The target is a double-stranded DNA-binding domain protein from Candidatus Micrarchaeota, possibly a single domain of it.

Target sequence: MSEEEELEQIKKKKLEAKKANEQLKATLRVALEEGAYNRIMNVAVANEELYLTAAKNVLVYYKRTGRKMNEVDLLSLLRAIKEQTETKTTITFHKK

Starting nanobody, numbered sequentially along the chain: DVQLVESGGGLVQAGGSLGLSCAASGTHIGGNDMGWYRQAPGKQREMVATSLSDGSLEYADSAKGRFTISRDNAKNTVYLQMNSLKPEDTAVYYCNYRLIFTDSVSYDYWGQGTQVTVSS

Predicted complex (target, then binder):
């Protein structure tokens, strides 16, 4: 009873997750300029948590401004996210 | 690469006027905050005027009635017109650009600063 039902629910959840991921990619292609889209897709391969956080921010930015985010602004977003999550035990100053 | 280039600072007599400008490159300022801060020797940097992302304007009490912030999104530039200047307005004036993504995620850019000196 429960073992066969558990396997079917696992399959269903995997299919739903795949569909959601493809929908997110399609939406990001609308919200990002080409260079930025290529960059965030590389992030998706390397760091899923950073990808999902950045994607949420991209979509909110697009809804607020009506403007596709370019690669420069996406890099600023990624930097802002990393700075929020890094520890304060190491501080590096760089001159301009 | 984002850059902010300030201009318009200098030496002026009390009661005089100066116009500052800040041109941004590498990003689009529309829908984000742009503003002016200042720092006098031995004091903390303080807000002078901000043009907010929603189009509203904020001024420090010390600036109200004397200073006017404006922006031109097509030129990617923010301006500060300073009238009725006082020696107390002497400071380095910094352009700030706040790139806003969400309520909790933003990134600040700062210019190098321009010196304003008001003599009595």
């Amino acid at each position: 009873m429960s073992e066969e039902e558990e396997l079917e629910q696992i399959k269903k959840k995997k299919l739903e997750a795949k569909k959601a991921n493809e929908q997110l990619k399609a939406t990001l292609r609308v919200a990002l300029e080409e260079g930025a889209y290529n960059r965030i897709m590389n992030v998706a391969v390397a760091n899923e948590e950073l990808y999902l956080t950045a994607a949420k921010n991209v979509l909110v930015y697009y809804k607020r401004t009506g403007r596709k985010m370019n690669e420069v602004d996406l890099l600023s977003l990624l930097r802002a996210i990393k700075e929020q999550t890094e520890t304060k035990t190491t501080i590096t100053f760089h001159k301009k | 690469d984002v850059q902010l280039v300030e201009s318009g600072g200098g030496l002026v007599q009390a009661g005089g006027s100066l116009g500052l400008s800040c041109a941004a490159s590498g990003t689009h300022i529309g829908g984000n905050d742009m503003g002016w801060y200042r720092q006098a020797p031995g004091k903390q940097r303080e807000m002078v005027a901000t043009s907010l992302s929603d189009g509203s304007l904020e001024y420090a009490d010390s600036a109200k009635g004397r200073f006017t912030i404006s922006r031109d999104n097509a030129k990617n530039t923010v301006y500060l017109q300073m009238n009725s200047l006082k020696p107390e307005d002497t400071a380095v004036y910094y352009c700030n650009y706040r790139l806003i993504f969400t309520d909790s995620v933003s990134y600040d850019y700062w210019g190098q600063g321009t010196q304003v000196t008001v003599s009595s």

Every structure and binding outcome here comes from prediction, and none has been measured.

## Mutant 1

The starting design, our first template, receives G26→N + G31→R + I100→F. The predicted outcome for binding is a large decline. In the template, CDR1's G26 grazes target N70, V72 and D73, while G31 and CDR3's I100 hydrogen-bond through their backbones to target R64. The mutant has no reliable placement. Larger side chains may disturb this close approach, but we cannot single one out.

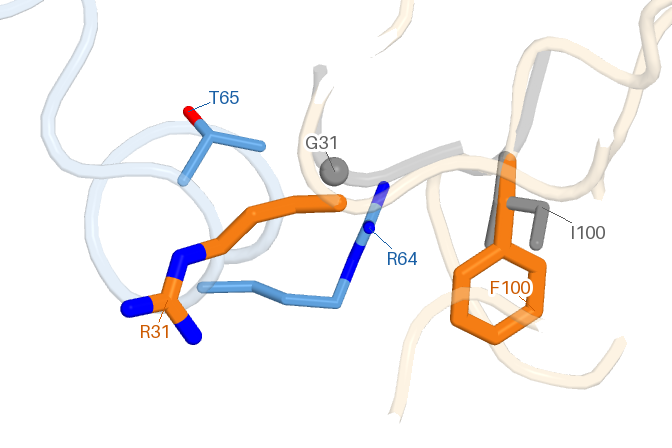
I100→F and G31→R near target R64 and T65, with old side chains gray, new ones orange and target residues blue. Here and below, any dashes link polar atoms that lie close in one sampled model; a bond that most other predictions lack is treated as absent in the text.

## Mutant 2

After G26→L + G30→N + S104→R, the binder is expected to bind far more loosely. Binder G30 and S104 originally make backbone hydrogen bonds to target R67 and Q84, and no convincing complex emerges once they and G26 are replaced. Backbone contacts can depend on side-chain size, which may matter at any of these positions.

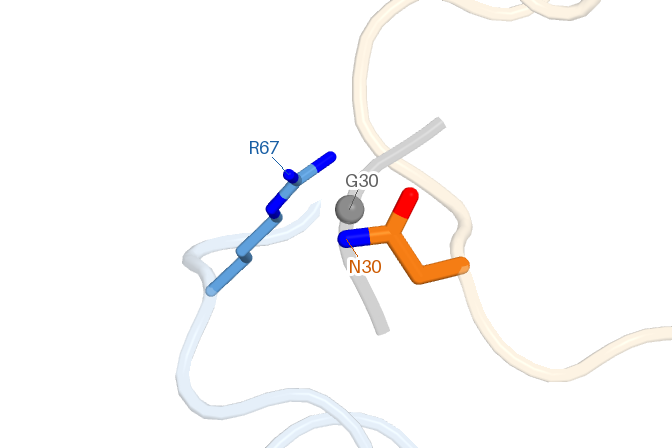
G30→N beside target R67.

## Mutant 3

With F101→N, predicted binding deteriorates sharply relative to the template. Binder F101, in CDR3, nestles among target N57, M69, D73, S76 and L77. The asparagine mutant finds no dependable pose, probably because a short polar amide cannot replace the ring's broad nonpolar surface.

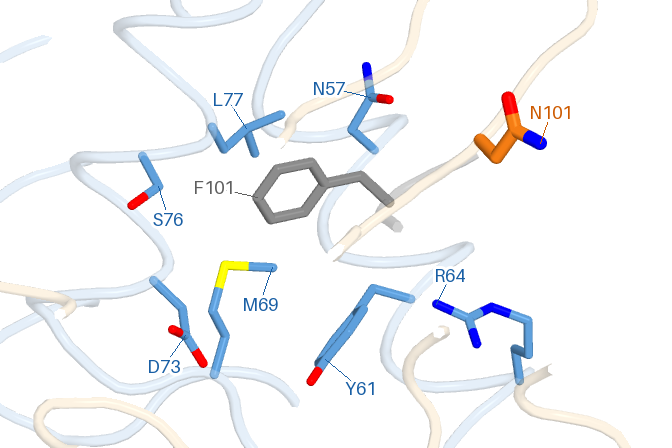
F101→N, laid onto the template's pose, among target N57, M69, D73, S76 and L77.

## Mutant 4

The next substitution is F101→M, and the predicted result is a steep decline. Methionine offers target M69 and L77 a nonpolar partner, yet its complex is uncertain too. Hydrophobicity alone seems insufficient, as a flexible chain lacks the ring's flat, rigid shape.

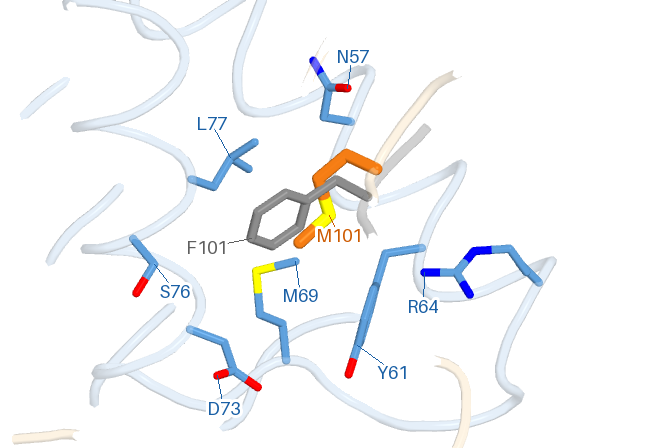
F101→M among target N57, M69, D73, S76 and L77.

## Mutant 5

After F101→L, the binder is predicted to bind much more weakly. Branched, nonpolar leucine also yields no trustworthy pose. Taken together, these replacements suggest that the site around target M69 and L77 needs an aromatic ring.

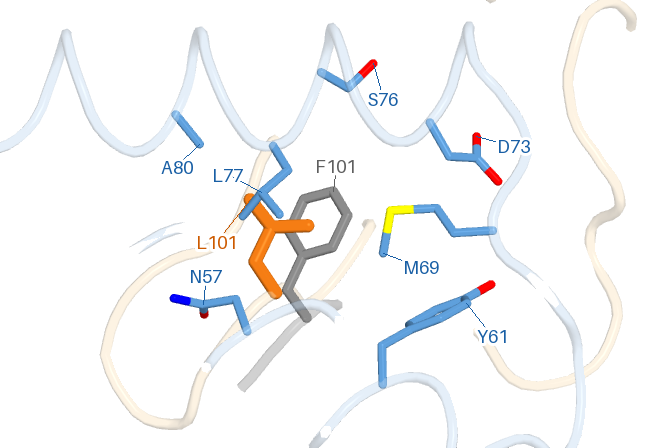
F101→L, laid onto the template's pose, near target M69, D73, S76 and L77.

## Mutant 6

For G30→I, modelled binding falls far below the template's. The binder's backbone bond to target R67 gives way to an unresolved complex. Glycine can adopt conformations closed to other residues, and CDR1 may need that freedom here, which would also fit mutant 2.

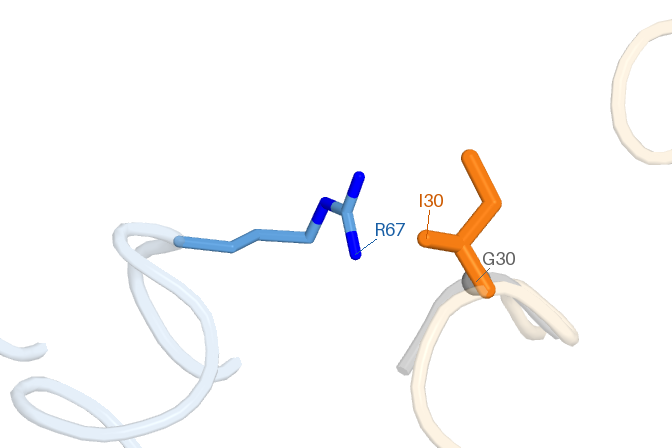
G30→I beside target R67.

## Mutant 7

CDR3 receives Y107→V, and the predicted outcome is an improvement. The binder's tyrosine lies against target S76 and R79, whereas valine touches only S76. Losing a contact does not explain the gain, though a smaller residue may let the loop settle more comfortably. This mutant becomes the template.

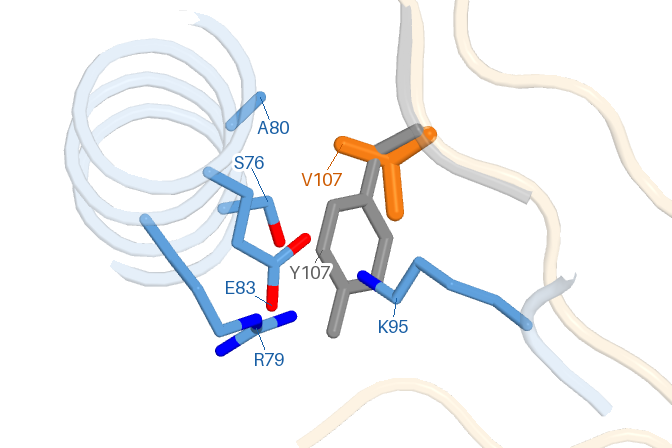
Y107→V near target S76, R79 and A80.

## Mutant 8

After L99→E + F101→L + T102→L, the binder is expected to bind far more loosely, and its position is undetermined. In the template, binder L99 rests against target D73, and T102 hydrogen-bonds to target N57 while touching V60. Glutamate could repel D73, and leucine at 102 cannot make a side-chain hydrogen bond. However, F101→L was already damaging alone, so these other costs remain conjecture.

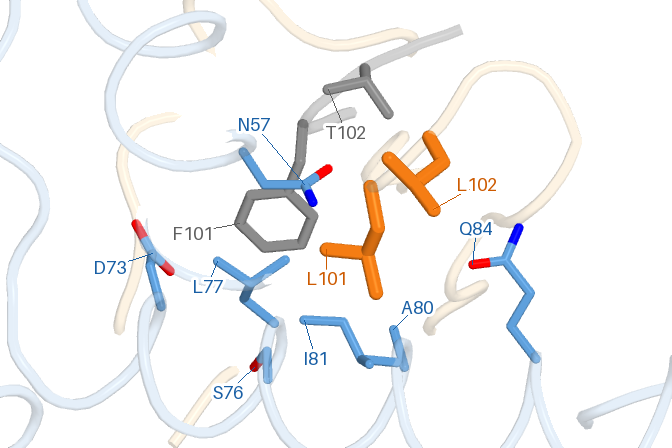
F101→L and T102→L, laid onto the template's pose, near target N57, D73 and L77.

## Mutant 9

With T27→R, predicted binding deteriorates greatly. Binder T27, in CDR1, hydrogen-bonds to target D73. Arginine might seem a natural partner for aspartate, but no reliable complex forms. The geometry probably suits a short donor better than a long charged one.

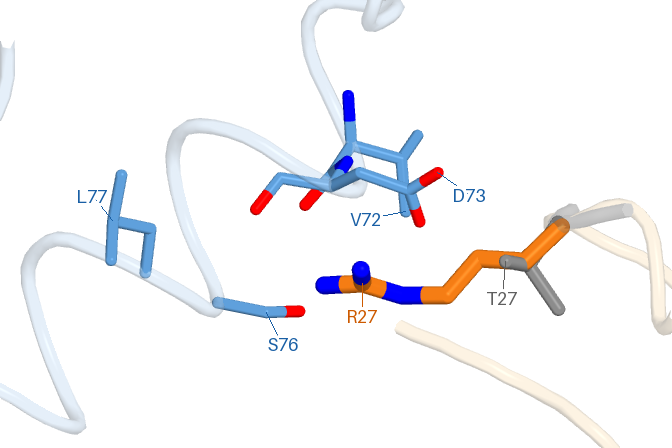
T27→R, laid onto the template's pose, near target V72, D73 and S76.

## Mutant 10

We turn to Y109→R, for which the prediction is a large decline. Binder Y109, in CDR3, hydrogen-bonds to target S76, and the mutant cannot be placed with confidence. Arginine removes the ring and may bring positive charge near target R79, and either could contribute.

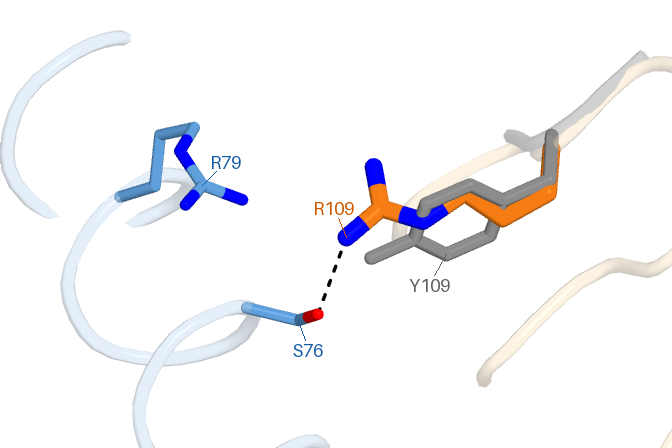
Y109→R near target S76 and R79.

## Mutant 11

After T102→S, the binder is predicted to bind more tightly. Serine keeps the hydrogen bond to target N57 and the contact with target V60, but no longer presses against N57. Binder V107 also loses touch with target S76. Shedding a methyl group may ease the hydroxyl's fit, although the contacts do not establish this. The template now carries Y107→V + T102→S.

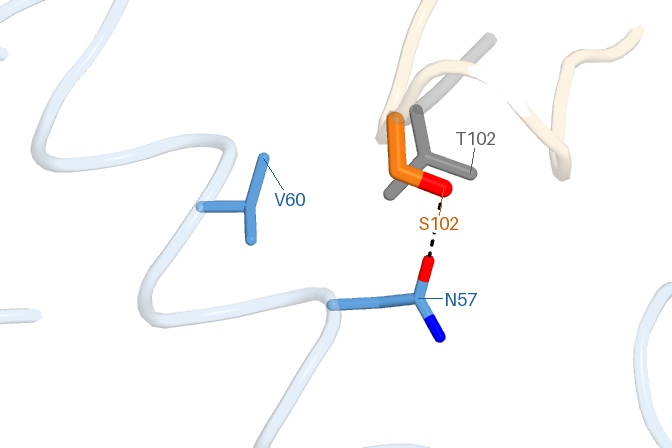
T102→S beside target N57 and V60.

## Mutant 12

For G26→W + T27→R + N32→D, modelled binding drops far below the template's. Binder G26's backbone bond to target N70, present in this template, is replaced by a W26 bond to target D73. Binder R27 gives up D73 for target Y61 and lies near the like charge of target R67. Binder position 32 shifts from grazing target Y61 and R64 to grazing R67. New hydrogen bonds evidently need not compensate for old ones, and T27→R, costly alone, may account for much of the loss.

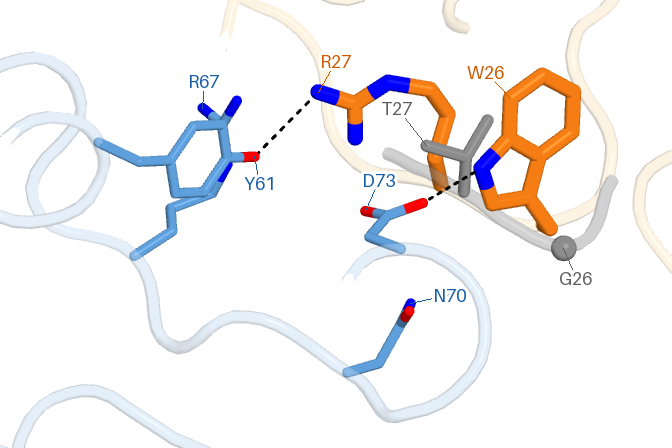
G26→W and T27→R among target Y61, R67, N70 and D73.

## Mutant 13

The binder receives Y109→W, and the predicted outcome is essentially no change. Tryptophan loses the hydrogen bond to target S76 and only brushes it, while binder H28 gains a bond to target R67. Compared with arginine's result, this suggests that an uncharged ring matters more than the hydroxyl, though the new bond may compensate. The template keeps Y109.

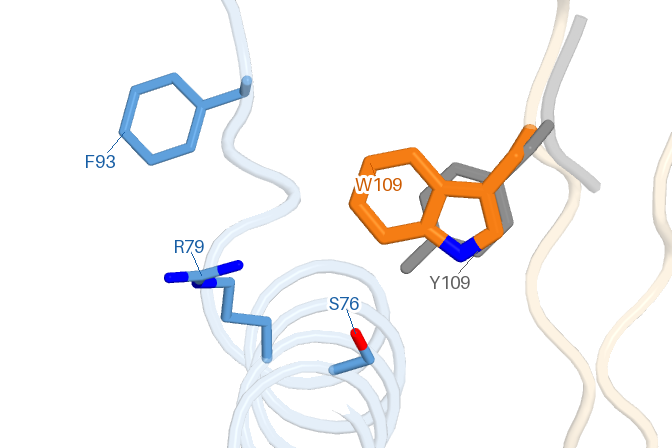
Y109→W near target S76, R79 and F93.

## Mutant 14

After F101→Y, the binder is expected to bind as before. Tyrosine retains the packing against target M69, D73 and L77, gives up that against N57 and S76, and hydrogen-bonds to the backbone of D73 and L77. Binder N32 also gains a bond to target R64. The exchange appears even, supporting the inference that the ring is what counts. The template keeps F101.

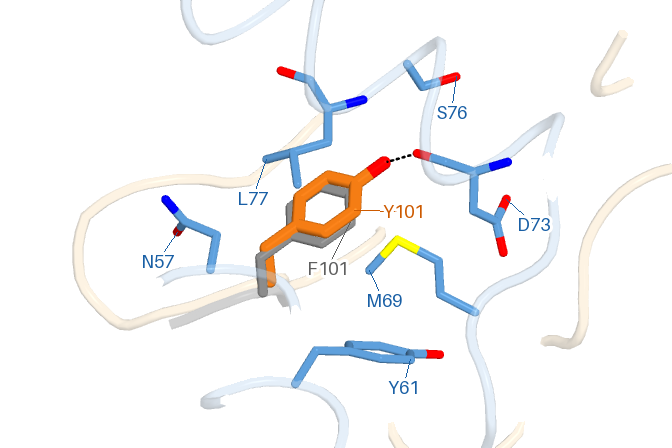
F101→Y among target N57, M69, D73, S76 and L77.

## Mutant 15

With V105→D, predicted binding deteriorates severely. Binder V105, in CDR3, sits against target N57, and the aspartate mutant has no dependable pose. With target L77 and A80 nearby, a carboxylate would probably lose water without finding a compensating charge.

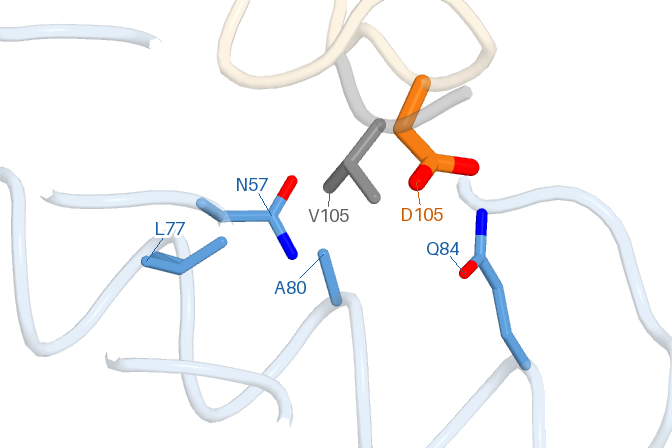
V105→D, laid onto the template's pose, near target N57, L77, A80 and Q84.

## Mutant 16

The substitution S104→P brings a large predicted decline. Binder S104's backbone bond to target Q84 dwindles to a glancing contact, and binder S102 loses its contact with target V60. Contacts gained by binder N32 with target R64, and by binder V107 with target S76, do not make up for it. Proline lacks an amide hydrogen and restricts the backbone, so it may distort CDR3.

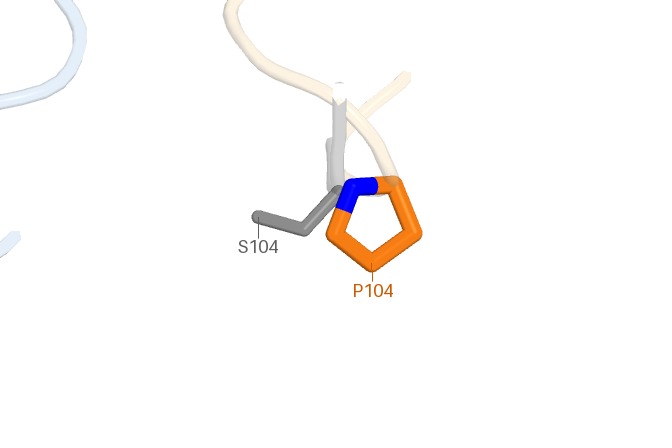
S104→P, with no target residue close enough to be drawn.

## Mutant 17

After G26→I, the binder is predicted to bind far more loosely. The backbone bond to target N70 disappears, isoleucine finds no stable partner, and the whole pose shifts. Binder T27 loses its bond to target D73 and binder H28 its packing against target R67, although binder V107 regains target S76. Every mutant replacing G26 has fared badly, and this isolated case suggests that glycine helps position CDR1.

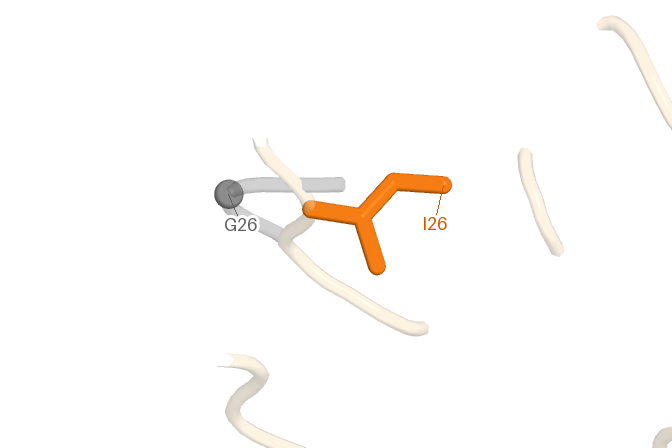
G26→I, with the old binder laid onto the new pose and no target residue close enough to be drawn.

## Mutant 18

For T27→F, modelled binding deteriorates markedly, with no credible complex. Phenylalanine cannot reproduce the binder's hydrogen bond to target D73. Like arginine, it is also much larger than threonine, so both results point to a small polar residue here.

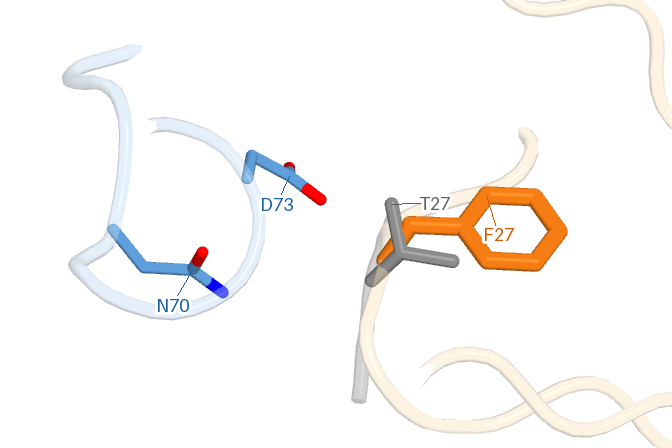
T27→F, laid onto the template's pose, near target N70 and D73.

## Mutant 19

CDR3 receives F101→Y + V105→I + D108→R, and the predicted outcome is an improvement. Binder Y101 again lies against target M69, D73 and L77 and bonds to the backbone of the latter two. Binder I105 trades valine's contact with target N57 for one with L77, a plausible hydrophobic match. Binder position 108 has no lasting target contact before or after. Since F101→Y alone was neutral, the gain probably involves the other substitutions or their combination, but we cannot apportion it. All three are kept.

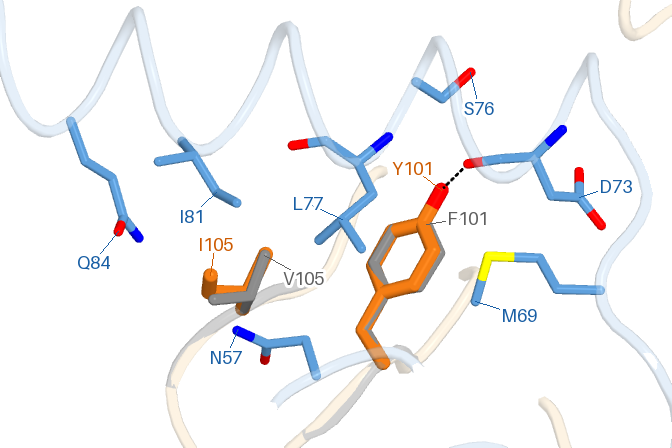
F101→Y and V105→I among target N57, M69, D73, L77 and I81.

## The resulting design

Mutant 19 is the best overall, carrying F101→Y + T102→S + V105→I + Y107→V + D108→R. Its interface is modelled with confidence, and its predicted binding is far better than the starting design's.

Final sequence: DVQLVESGGGLVQAGGSLGLSCAASGTHIGGNDMGWYRQAPGKQREMVATSLSDGSLEYADSAKGRFTISRDNAKNTVYLQMNSLKPEDTAVYYCNYRLIYSDSISVRYWGQGTQVTVSS

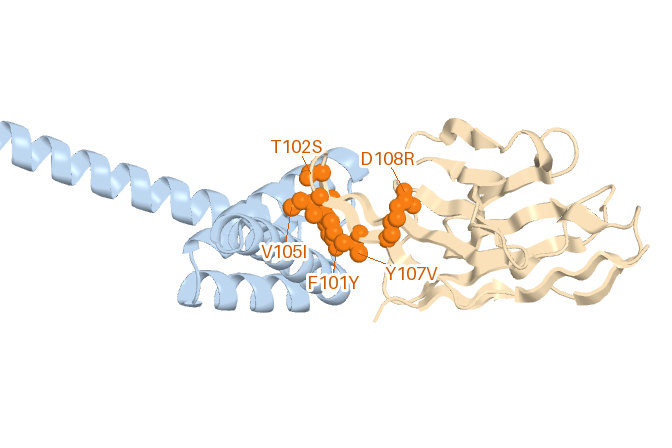
The final complex, with the target pale blue, the binder pale orange and side chains that differ from the start as orange spheres.

## What this target wants

The predictions favor a CDR3 built around an aromatic ring at binder position 101, either phenylalanine or tyrosine, set against target M69, D73 and L77. Around it, they favor a small hydroxyl at 102 for target N57, a nonpolar residue at 105, valine over tyrosine at 107, and an aromatic residue at 109 beside target S76. The best design also keeps binder L99 against target Y61 and D73, and backbone bonds from binder I100 and S104 to target R64 and Q84.

In CDR1, the predictions favor the original residues. Binder G26, G30 and G31 offer their backbones to target N70, R67 and R64, respectively, though G31 was never varied alone. Binder T27 supplies a short hydrogen-bonding side chain for target D73, and binder H28 engages target R67.

The changes they disfavor are replacing the glycines at binder positions 26 and 30, adding bulk at 27, removing the ring at 101, and introducing proline at 104, aspartate at 105 or arginine at 109.